Side-chain replacements in a nanobody directed at a bacterial YCII-related domain protein

The target was a bacterial YCII-related domain-containing protein: MKSTFVAISSASLNRDSSKGAREQPFWDEHAAFIDRLVDEGFILMGGPLVGEAGMPHGALLIVKAEDENEVREKLKNDPWFMRGILKLESVKRWEIFIDAKK

The starting binder was a nanobody (VHH) of 126 residues: DVQLVESGGGLVQAGGSLRVSCAASGRTSDLLAMGWFRQAPGKEREFVAAIKWITGSTYYADSVKGRFTISRDSAKNTVYLQMNSLKPEDTAVYYCAASEKFFGGKNYLEDKYNYWGQGTQVTVSS

Structure prediction before any mutation:
């Protein structure tokens, strides 16, 4: 039985704050990893969280999984987590009560 | 923004081959996928093929599998559609499309694509 989760990550020690996501080291590996998880139906949507001055400082993913442990286990292999470009801050189960798009 | 320009369309005999190209210009570093759609007169536009930019993974409509091949030249920001064994029912305007988003097996949906070209006519005669 799958539930919806919100996973929030933030910039970590090796992220170059003067550059965008696609200019960070290991972008190709990260993008391929994300693309595979999208193809598997695990990631439904996501993108950067933008702070003041319009600069990205984290990311949010909406995912489907059996439980929080599966979310953490799937995301831990992100090349950007392994390389200290992002770190996973929280994983919360999300009950959609308001859905104006449907 | 990204601009897409198709070329290579034309008239070809049934059973023949044709290659169409789509060059992307502008902010192309954000592109994650490109693809081809086609629209015959009086019909809805339909998916033909797509390629994911980073991985090179390809996807095809059932009607063109085995006959059409999508490929890319990332140095030129260009995708190609090689169309072999052409049939009169392949006659259509072929549109290039591109996306800045990750998307999975729903690459056949038009709303997954942010940018569109003007189209190039392909006509297959009997």
């Amino acid at each position: 039985m799958k539930s919806t989760f919100v996973a929030i990550s933030s910039a970590s020690l090796n992220r170059d704050s003067s550059k965008g996501a696609r200019e960070q080291p290991f972008w190709d590996e990260h993008a391929a990893f994300i693309d595979r998880l999208v193809d598997e139906g695990f990631i439904l949507m996501g993108g950067p969280l933008v702070g003041e001055a319009g600069m990205p400082h984290g990311a949010l993913l909406i995912v489907k999984a059996e439980d929080e442990n599966e979310v953490r286990e799937k995301l831990k292999n992100d090349p950007w987590f392994m390389r200290g470009i992002l770190k996973l801050e929280s994983v919360k189960r999300w009950e959609i009560f308001i859905d104006a798009k449907k | 923004d990204v601009q897409l320009v198709e070329s290579g369309g034309g008239l070809v005999q049934a059973g023949g081959s044709l290659r169409v190209s789509c060059a992307a210009s502008g902010r192309t570093s954000d592109l994650l996928a490109m693809g081809w759609f086609r629209q015959a007169p009086g019909k809805e536009r339909e998916f033909v093929a797509a390629i994911k930019w980073i991985t090179g993974s390809t996807y095809y409509a059932d009607s063109v599998k085995g006959r059409f091949t999508i490929s890319r030249d990332s140095a030129k920001n260009t995708v190609y559609l090689q169309m072999n064994s052409l049939k009169p029912e392949d006659t259509a305007v072929y549109y290039c499309a591109a996306s800045e988003k990750f998307f999975g097996g729903k690459n056949y949906l038009e709303d997954k694509y942010n940018y569109w070209g003007q189209g190039t006519q392909v006509t297959v005669s009997s």

The site was a helical surface of the target. Its acidic residues D28, D35 and D39 lay among the nonpolar W27, A31, A32, I34 and V38, and R22 supplied a positive charge. All structures and outcomes described here were computed predictions, and none was measured. Numbering is sequential along each chain and follows no antibody scheme, and every replacement was made in the binder.

In the starting model, binder D30, L32 and the backbone of E100 met target R22. In CDR2, K52 formed salt bridges with target D35 and D39, Y59 hydrogen-bonded to D39, and I54 and T55 covered target D28, A31 and A32. F102 of CDR3 rested against target A31, I34 and D35. This design was the first incumbent, the best so far, from which each variant was made.

In the first round, L32->F with K52->R was predicted to leave the nanobody a poorer binder than the incumbent. L32 had lain against target R22, and K52 had paired with target D35 and D39. The variant could not be placed reliably on the target. Both replacements kept their chemical class while adding bulk, so crowding was a possible cause.

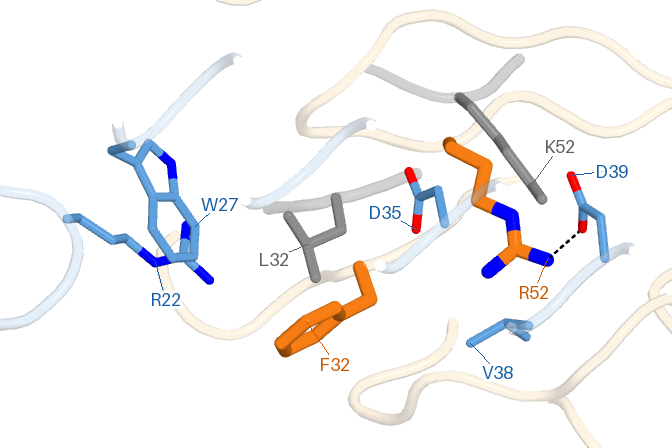
Binder K52->R and L32->F are shown with old side chains in gray, new ones in orange, and target R22, W27, D35, V38 and D39 in blue. Only one of the repeated predictions is pictured each time, with dashes for its possible hydrogen bonds; the text goes by what most predictions agree on, which may be fewer bonds.

In the second round, D30->N had no expected effect on affinity, and the incumbent stayed. Asparagine kept the backbone hydrogen bond and packing with target R22 but gave up the salt bridge, while binder I54 and T55 lost contact with target A31 and A32, respectively. The charge at position 30 apparently contributed little.

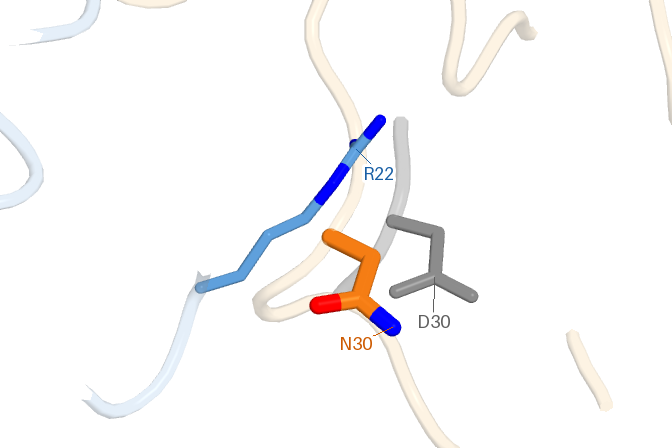
Binder D30->N is shown beside target R22.

Following G105->H in the third round, predicted binding was essentially unaltered, and the replacement was not kept. This CDR3 glycine had only grazed target D39. The variant's placement was uncertain, so its contacts could not explain the tolerance.

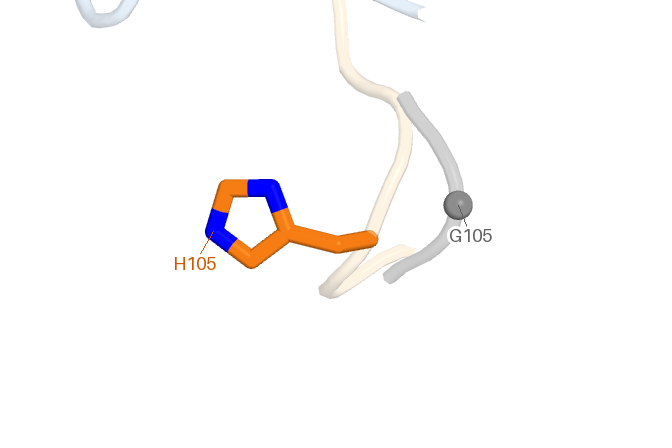
Binder G105->H is shown with no target residue near enough to draw.

In the fourth round, K52->R together with G105->H disfavored binding in the model, and no dependable arrangement emerged. Since G105->H alone had been neutral, suspicion fell on the arginine. Its broad guanidinium group may have fitted target D35 and D39 less well than the compact ammonium group of lysine.

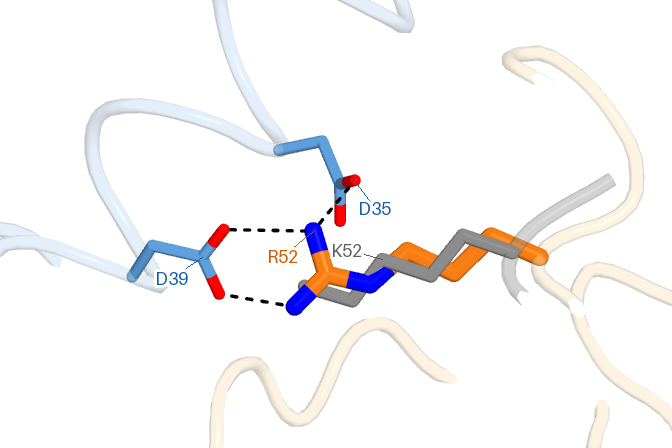
Binder K52->R is shown with target D35 and D39.

The fifth-round variant, F102->S with G104->P, was predicted to bind less strongly. F102 had covered target A31, I34 and D35, and G104 had brushed V38 and D39, but the new contacts could not be established. Serine removed a large nonpolar surface and proline restricted the loop backbone, and either could have been responsible.

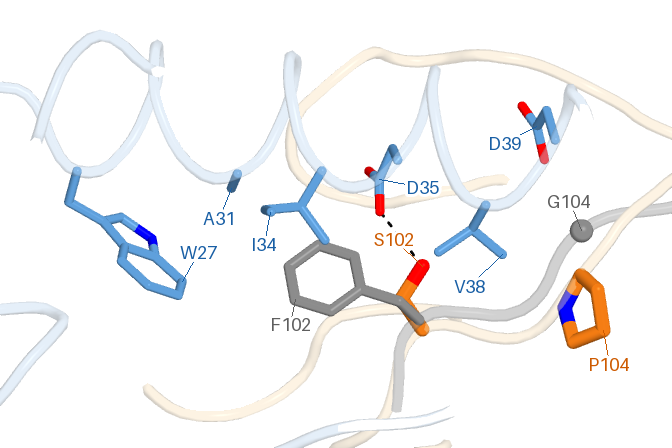
Binder F102->S and G104->P are shown with target W27, A31, I34, D35, V38 and D39.

In the sixth round, K52->R with G104->R was predicted to make a poorer binder, whose position on the target remained unclear. Extra positive charge near target D35 and D39 might have seemed complementary, but salt bridges also depend on reach and direction. Every variant carrying R52 had now lost, although none had tested it alone.

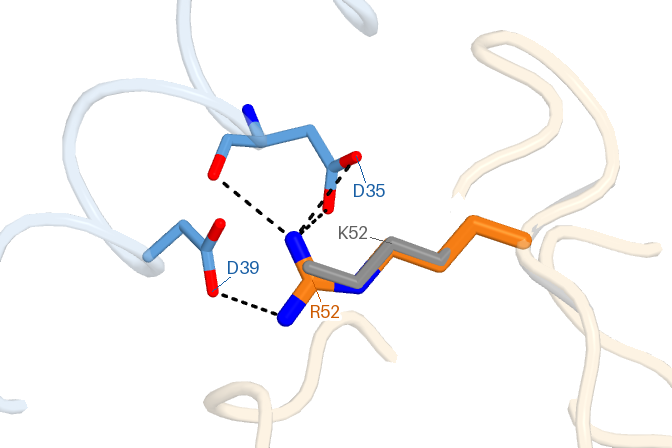
Binder K52->R is shown near target D35 and D39.

For D30->S with L31->E, in the seventh round, no effect on affinity was expected, and neither was retained. S30 kept only the backbone hydrogen bond to target R22, and E31 remained as marginal to R22 as the leucine had been. Binder I54 shifted from target A31 to A32. The salt bridge again looked dispensable, while the backbone bond survived another change of side chain.

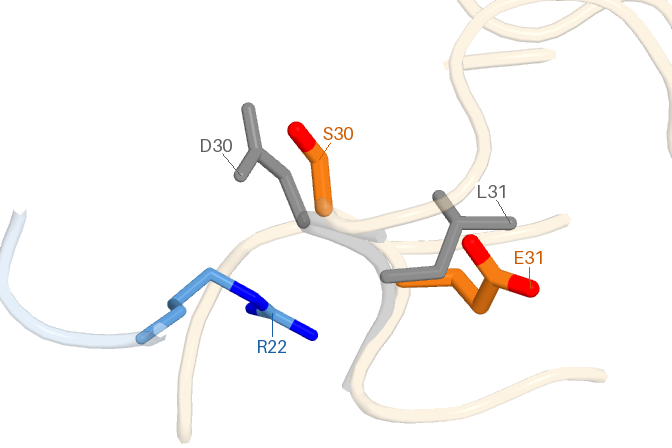
Binder D30->S and L31->E are shown with target R22.

Following L31->M and F102->P in the eighth round, computed binding was reduced, and the complex could not be modelled with confidence. L31 had scarcely reached target R22, whereas F102 had sat on target A31, I34 and D35. The proline, which removed both the aromatic ring and a backbone NH, was therefore the likelier cause.

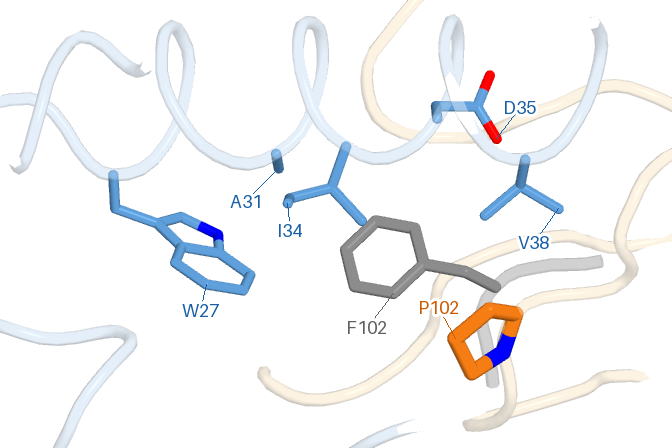
Binder F102->P is laid onto the earlier design's pose, with target W27, A31, I34, D35 and V38.

In the ninth round, F103->I within CDR3 favored predicted binding, and the variant became the incumbent. The phenylalanine had skimmed target D35, V38 and D39, while isoleucine lightly touched only V38, and binder I54 gained contact with target A32. The smaller, branched side chain may have let the neighboring loops settle better against the helix, since it added no contact of its own.

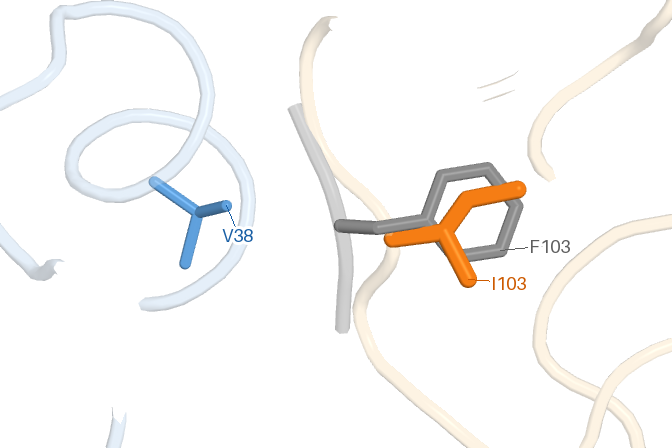
Binder F103->I is shown beside target V38.

The tenth-round variant, L31->F with S57->N, was expected to bind more strongly, and both replacements were carried forward. F31 lost the leucine's faint contact with target R22, while N57 in CDR2 came just within reach of target D39. The backbone of binder G105 gained a hydrogen bond to D39, and K52 lost its packing against target D35 but kept its salt bridges. The benefit may have been indirect, and neither replacement could be credited separately.

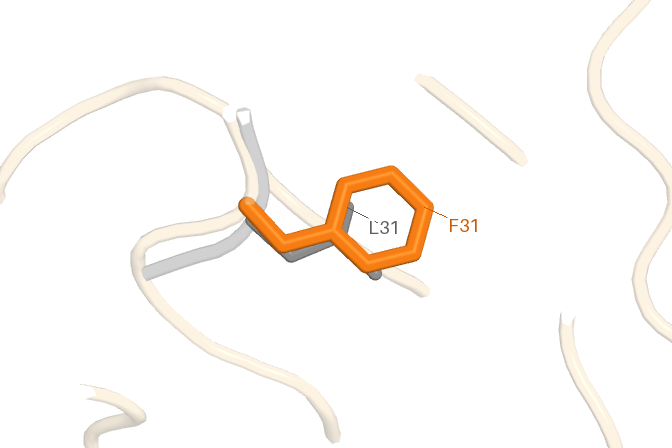
Binder L31->F is shown with no target residue close enough to draw.

In the eleventh round, F102->L with G104->S was predicted to give a poorer binder than the new incumbent. F102 had by then spanned target W27, A31, I34 and D35, and leucine reached only the last two. S104 stayed as peripheral to target V38 and D39 as glycine had been, and binder K52 regained its packing against D35. The lost coverage suggested that a nonpolar side chain at 102 also needed the breadth of a ring.

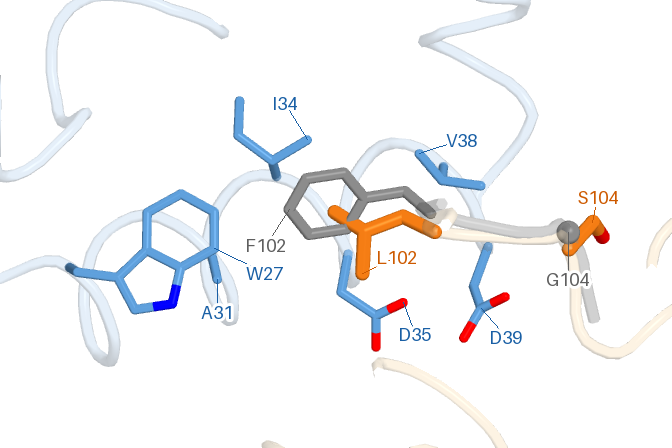
Binder F102->L and G104->S are shown with target W27, A31, I34, D35, V38 and D39.

In the twelfth round, the computed effect of F102->Y on affinity was strongly detrimental. One added hydroxyl left the variant without a reliable placement. The phenyl ring had lain in a largely nonpolar patch formed by target W27, A31 and I34, where a hydroxyl plausibly lacked either room or a hydrogen-bonding partner.

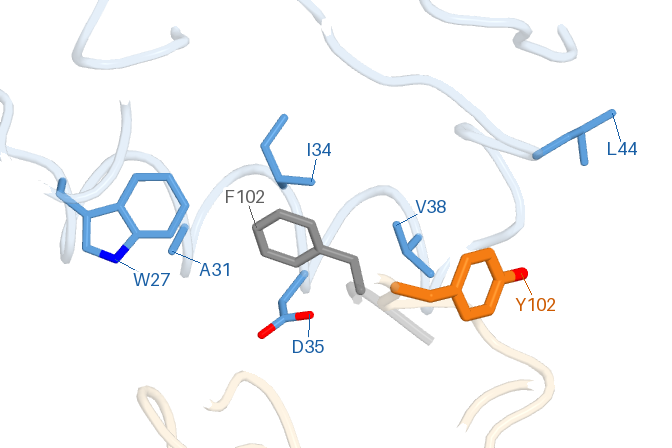
Binder F102->Y is laid onto the earlier design's pose, with target W27, A31, I34, D35, V38 and L44.

Following I54->V and I103->F in the thirteenth round, predicted binding was reduced. The shorter valine kept target D28 and A32 but lost A31, and the restored phenylalanine only grazed V38 and D39, as isoleucine had. Binder G105 lost its hydrogen bond to D39, though K52 regained packing against D35. The reversal at 103 undid an earlier gain, so the valine's share was uncertain.

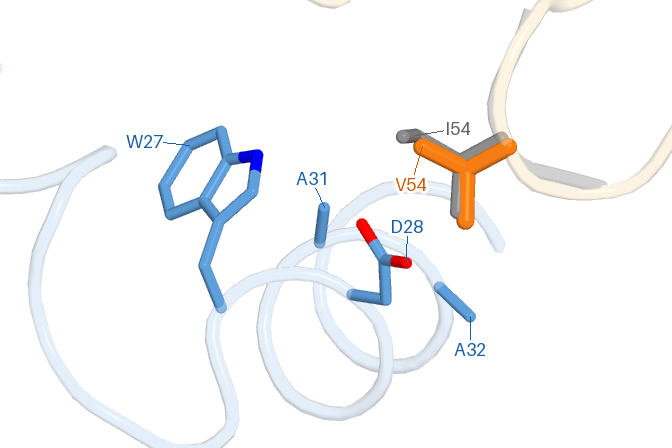
Binder I54->V is shown with target W27, D28, A31 and A32.

In the fourteenth round, I54->T and T55->N within CDR2 disfavored modelled binding. Both new side chains hydrogen-bonded to target D35, and T54 lay against A31 and D35, but the pair's contacts with D28 and A32 disappeared. Binder K52 gained packing against D35, while F102 lost target W27 and G105 lost its bond to D39. The new polar bonds, which had to compete with water, apparently did not repay these losses.

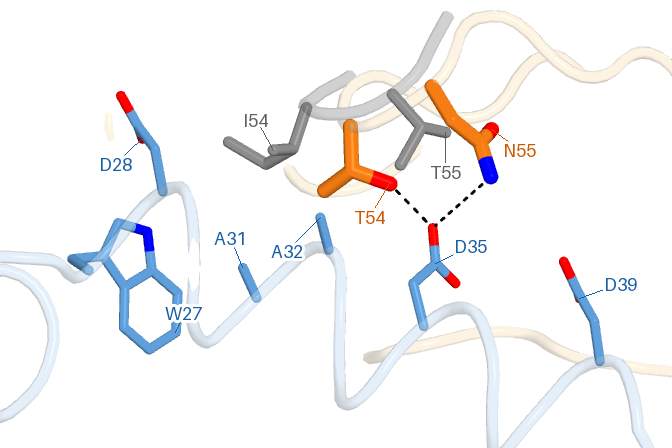
Binder I54->T and T55->N are shown with target W27, D28, A31, A32, D35 and D39.

The fifteenth-round variant, I103->F with L109->S, was predicted to bind less strongly. F103 made only glancing contact with target D35, V38 and D39, position 109 had no lasting contact before or after, and binder D30 lost its backbone bond to target R22. The result agreed with a preference for isoleucine at 103, although an indirect effect of S109 remained possible.

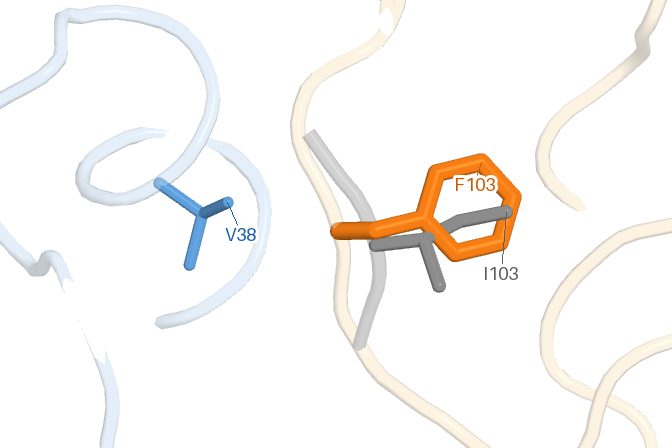
Binder I103->F is shown beside target V38.

In the sixteenth round, L32->E with G105->D was predicted to leave a far poorer binder, with no trustworthy arrangement on the target. L32 had bordered target R22 and W27, and the G105 backbone had bonded to target D39. Both replacements brought negative charge toward an acidic surface, so repulsion was a reasonable inference, especially as histidine had earlier been tolerated at 105.

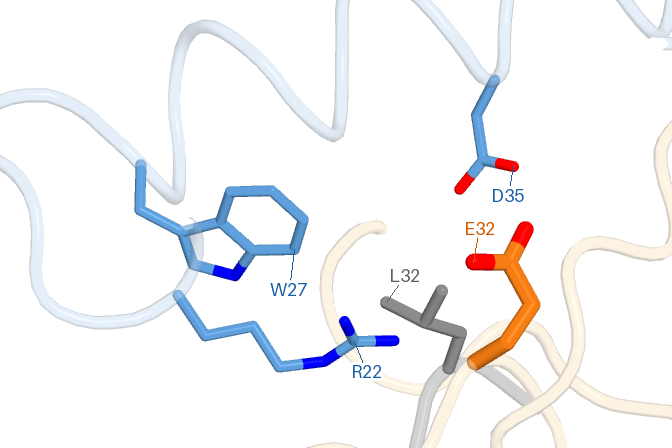
Binder L32->E is laid onto the earlier design's pose, with target R22, W27 and D35.

In the seventeenth round, the expected effect of K52->T with Y59->P on affinity was severely detrimental, and the variant's placement was unresolved. Threonine could not reproduce the lysine's salt bridges to target D35 and D39, nor proline the tyrosine's hydrogen bond to D39. Proline may also have distorted the strand on which it sat.

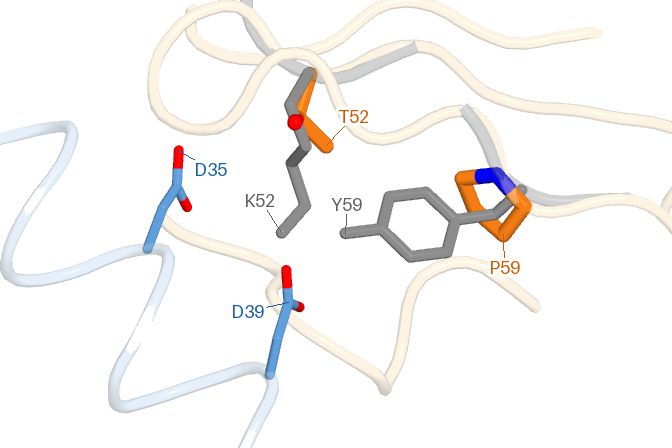
Binder K52->T and Y59->P are laid onto the earlier design's pose, with target D35 and D39.

Following A33->T in CDR1 and N107->T in CDR3 in the eighteenth round, predicted binding was enhanced, and the variant became the incumbent. Neither position held a steady contact with the target before or after. The backbone of binder I103 nevertheless gained a hydrogen bond to target D35, while T55 left target A32. One or both threonines may have adjusted how CDR3 was presented to the helix.

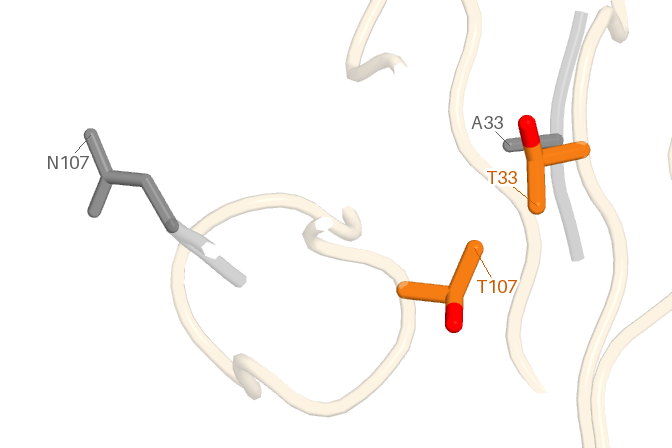
Binder A33->T and N107->T are shown with no target residue near enough to draw.

In the nineteenth round, D30->S with I54->H disfavored predicted binding. S30 kept only the backbone bond to target R22. I54 had rested on target W27 and D28, whereas histidine hydrogen-bonded to D28 and lay against D28, A31 and A32. Binder K52 regained a salt bridge to target D39, but I103, G104 and G105 lost their backbone bonds to D35 and D39. Because S30 had been tolerated in an earlier pair, the histidine was the likelier cause.

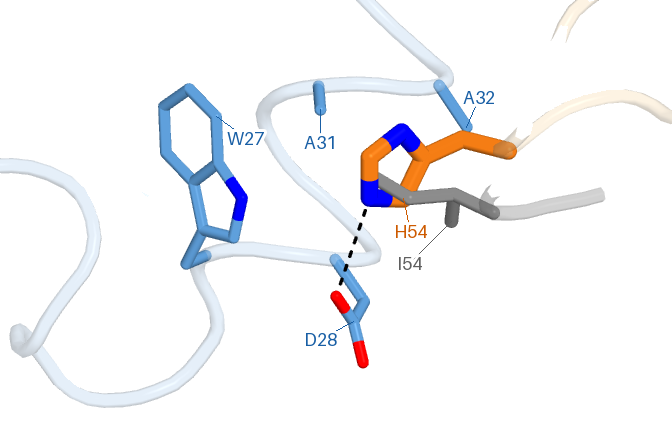
Binder I54->H is shown with target W27, D28, A31 and A32.

The best design was that of the eighteenth round, which carried L31->F, A33->T, S57->N, F103->I and N107->T: DVQLVESGGGLVQAGGSLRVSCAASGRTSDFLTMGWFRQAPGKEREFVAAIKWITGNTYYADSVKGRFTISRDSAKNTVYLQMNSLKPEDTAVYYCAASEKFIGGKTYLEDKYNYWGQGTQVTVSS

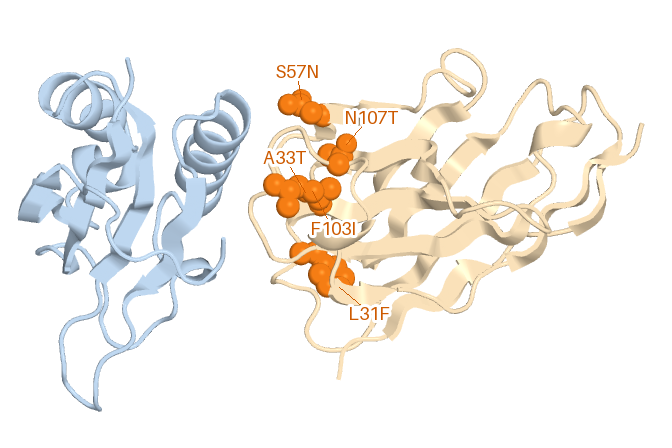
The whole final complex is shown with the target in pale blue, the binder in pale orange, and side chains that differ from the start as orange spheres.

This design was predicted to bind far better than the start, with moderate confidence in its modelled interface. That interface was carried by binder F102 against target W27, A31, I34 and D35, by I54 against W27 and D28, by K52 paired with D35, and by D30 at R22. The backbone of binder I103 and G104 also hydrogen-bonded to target D35, and that of G105 to D39. All the retained replacements lay at positions that had made little or no contact.

The predictions thus favored keeping the central side chains and adjusting their surroundings. They preferred phenylalanine at binder position 102 and isoleucine at 103 and, on the evidence of paired replacements, lysine at 52 and isoleucine at 54. Glycines at 104 and 105 suited a backbone lying close to the target's aspartates, while position 30 did not appear to need its charge. The predictions weighed most heavily against a hydroxyl on the ring at 102, acidic residues at 32 and 105 together, and the joint loss of K52 and Y59. They also disfavored variants with smaller residues at 102, arginine at 52, or polar residues at 54, even where the latter formed new hydrogen bonds.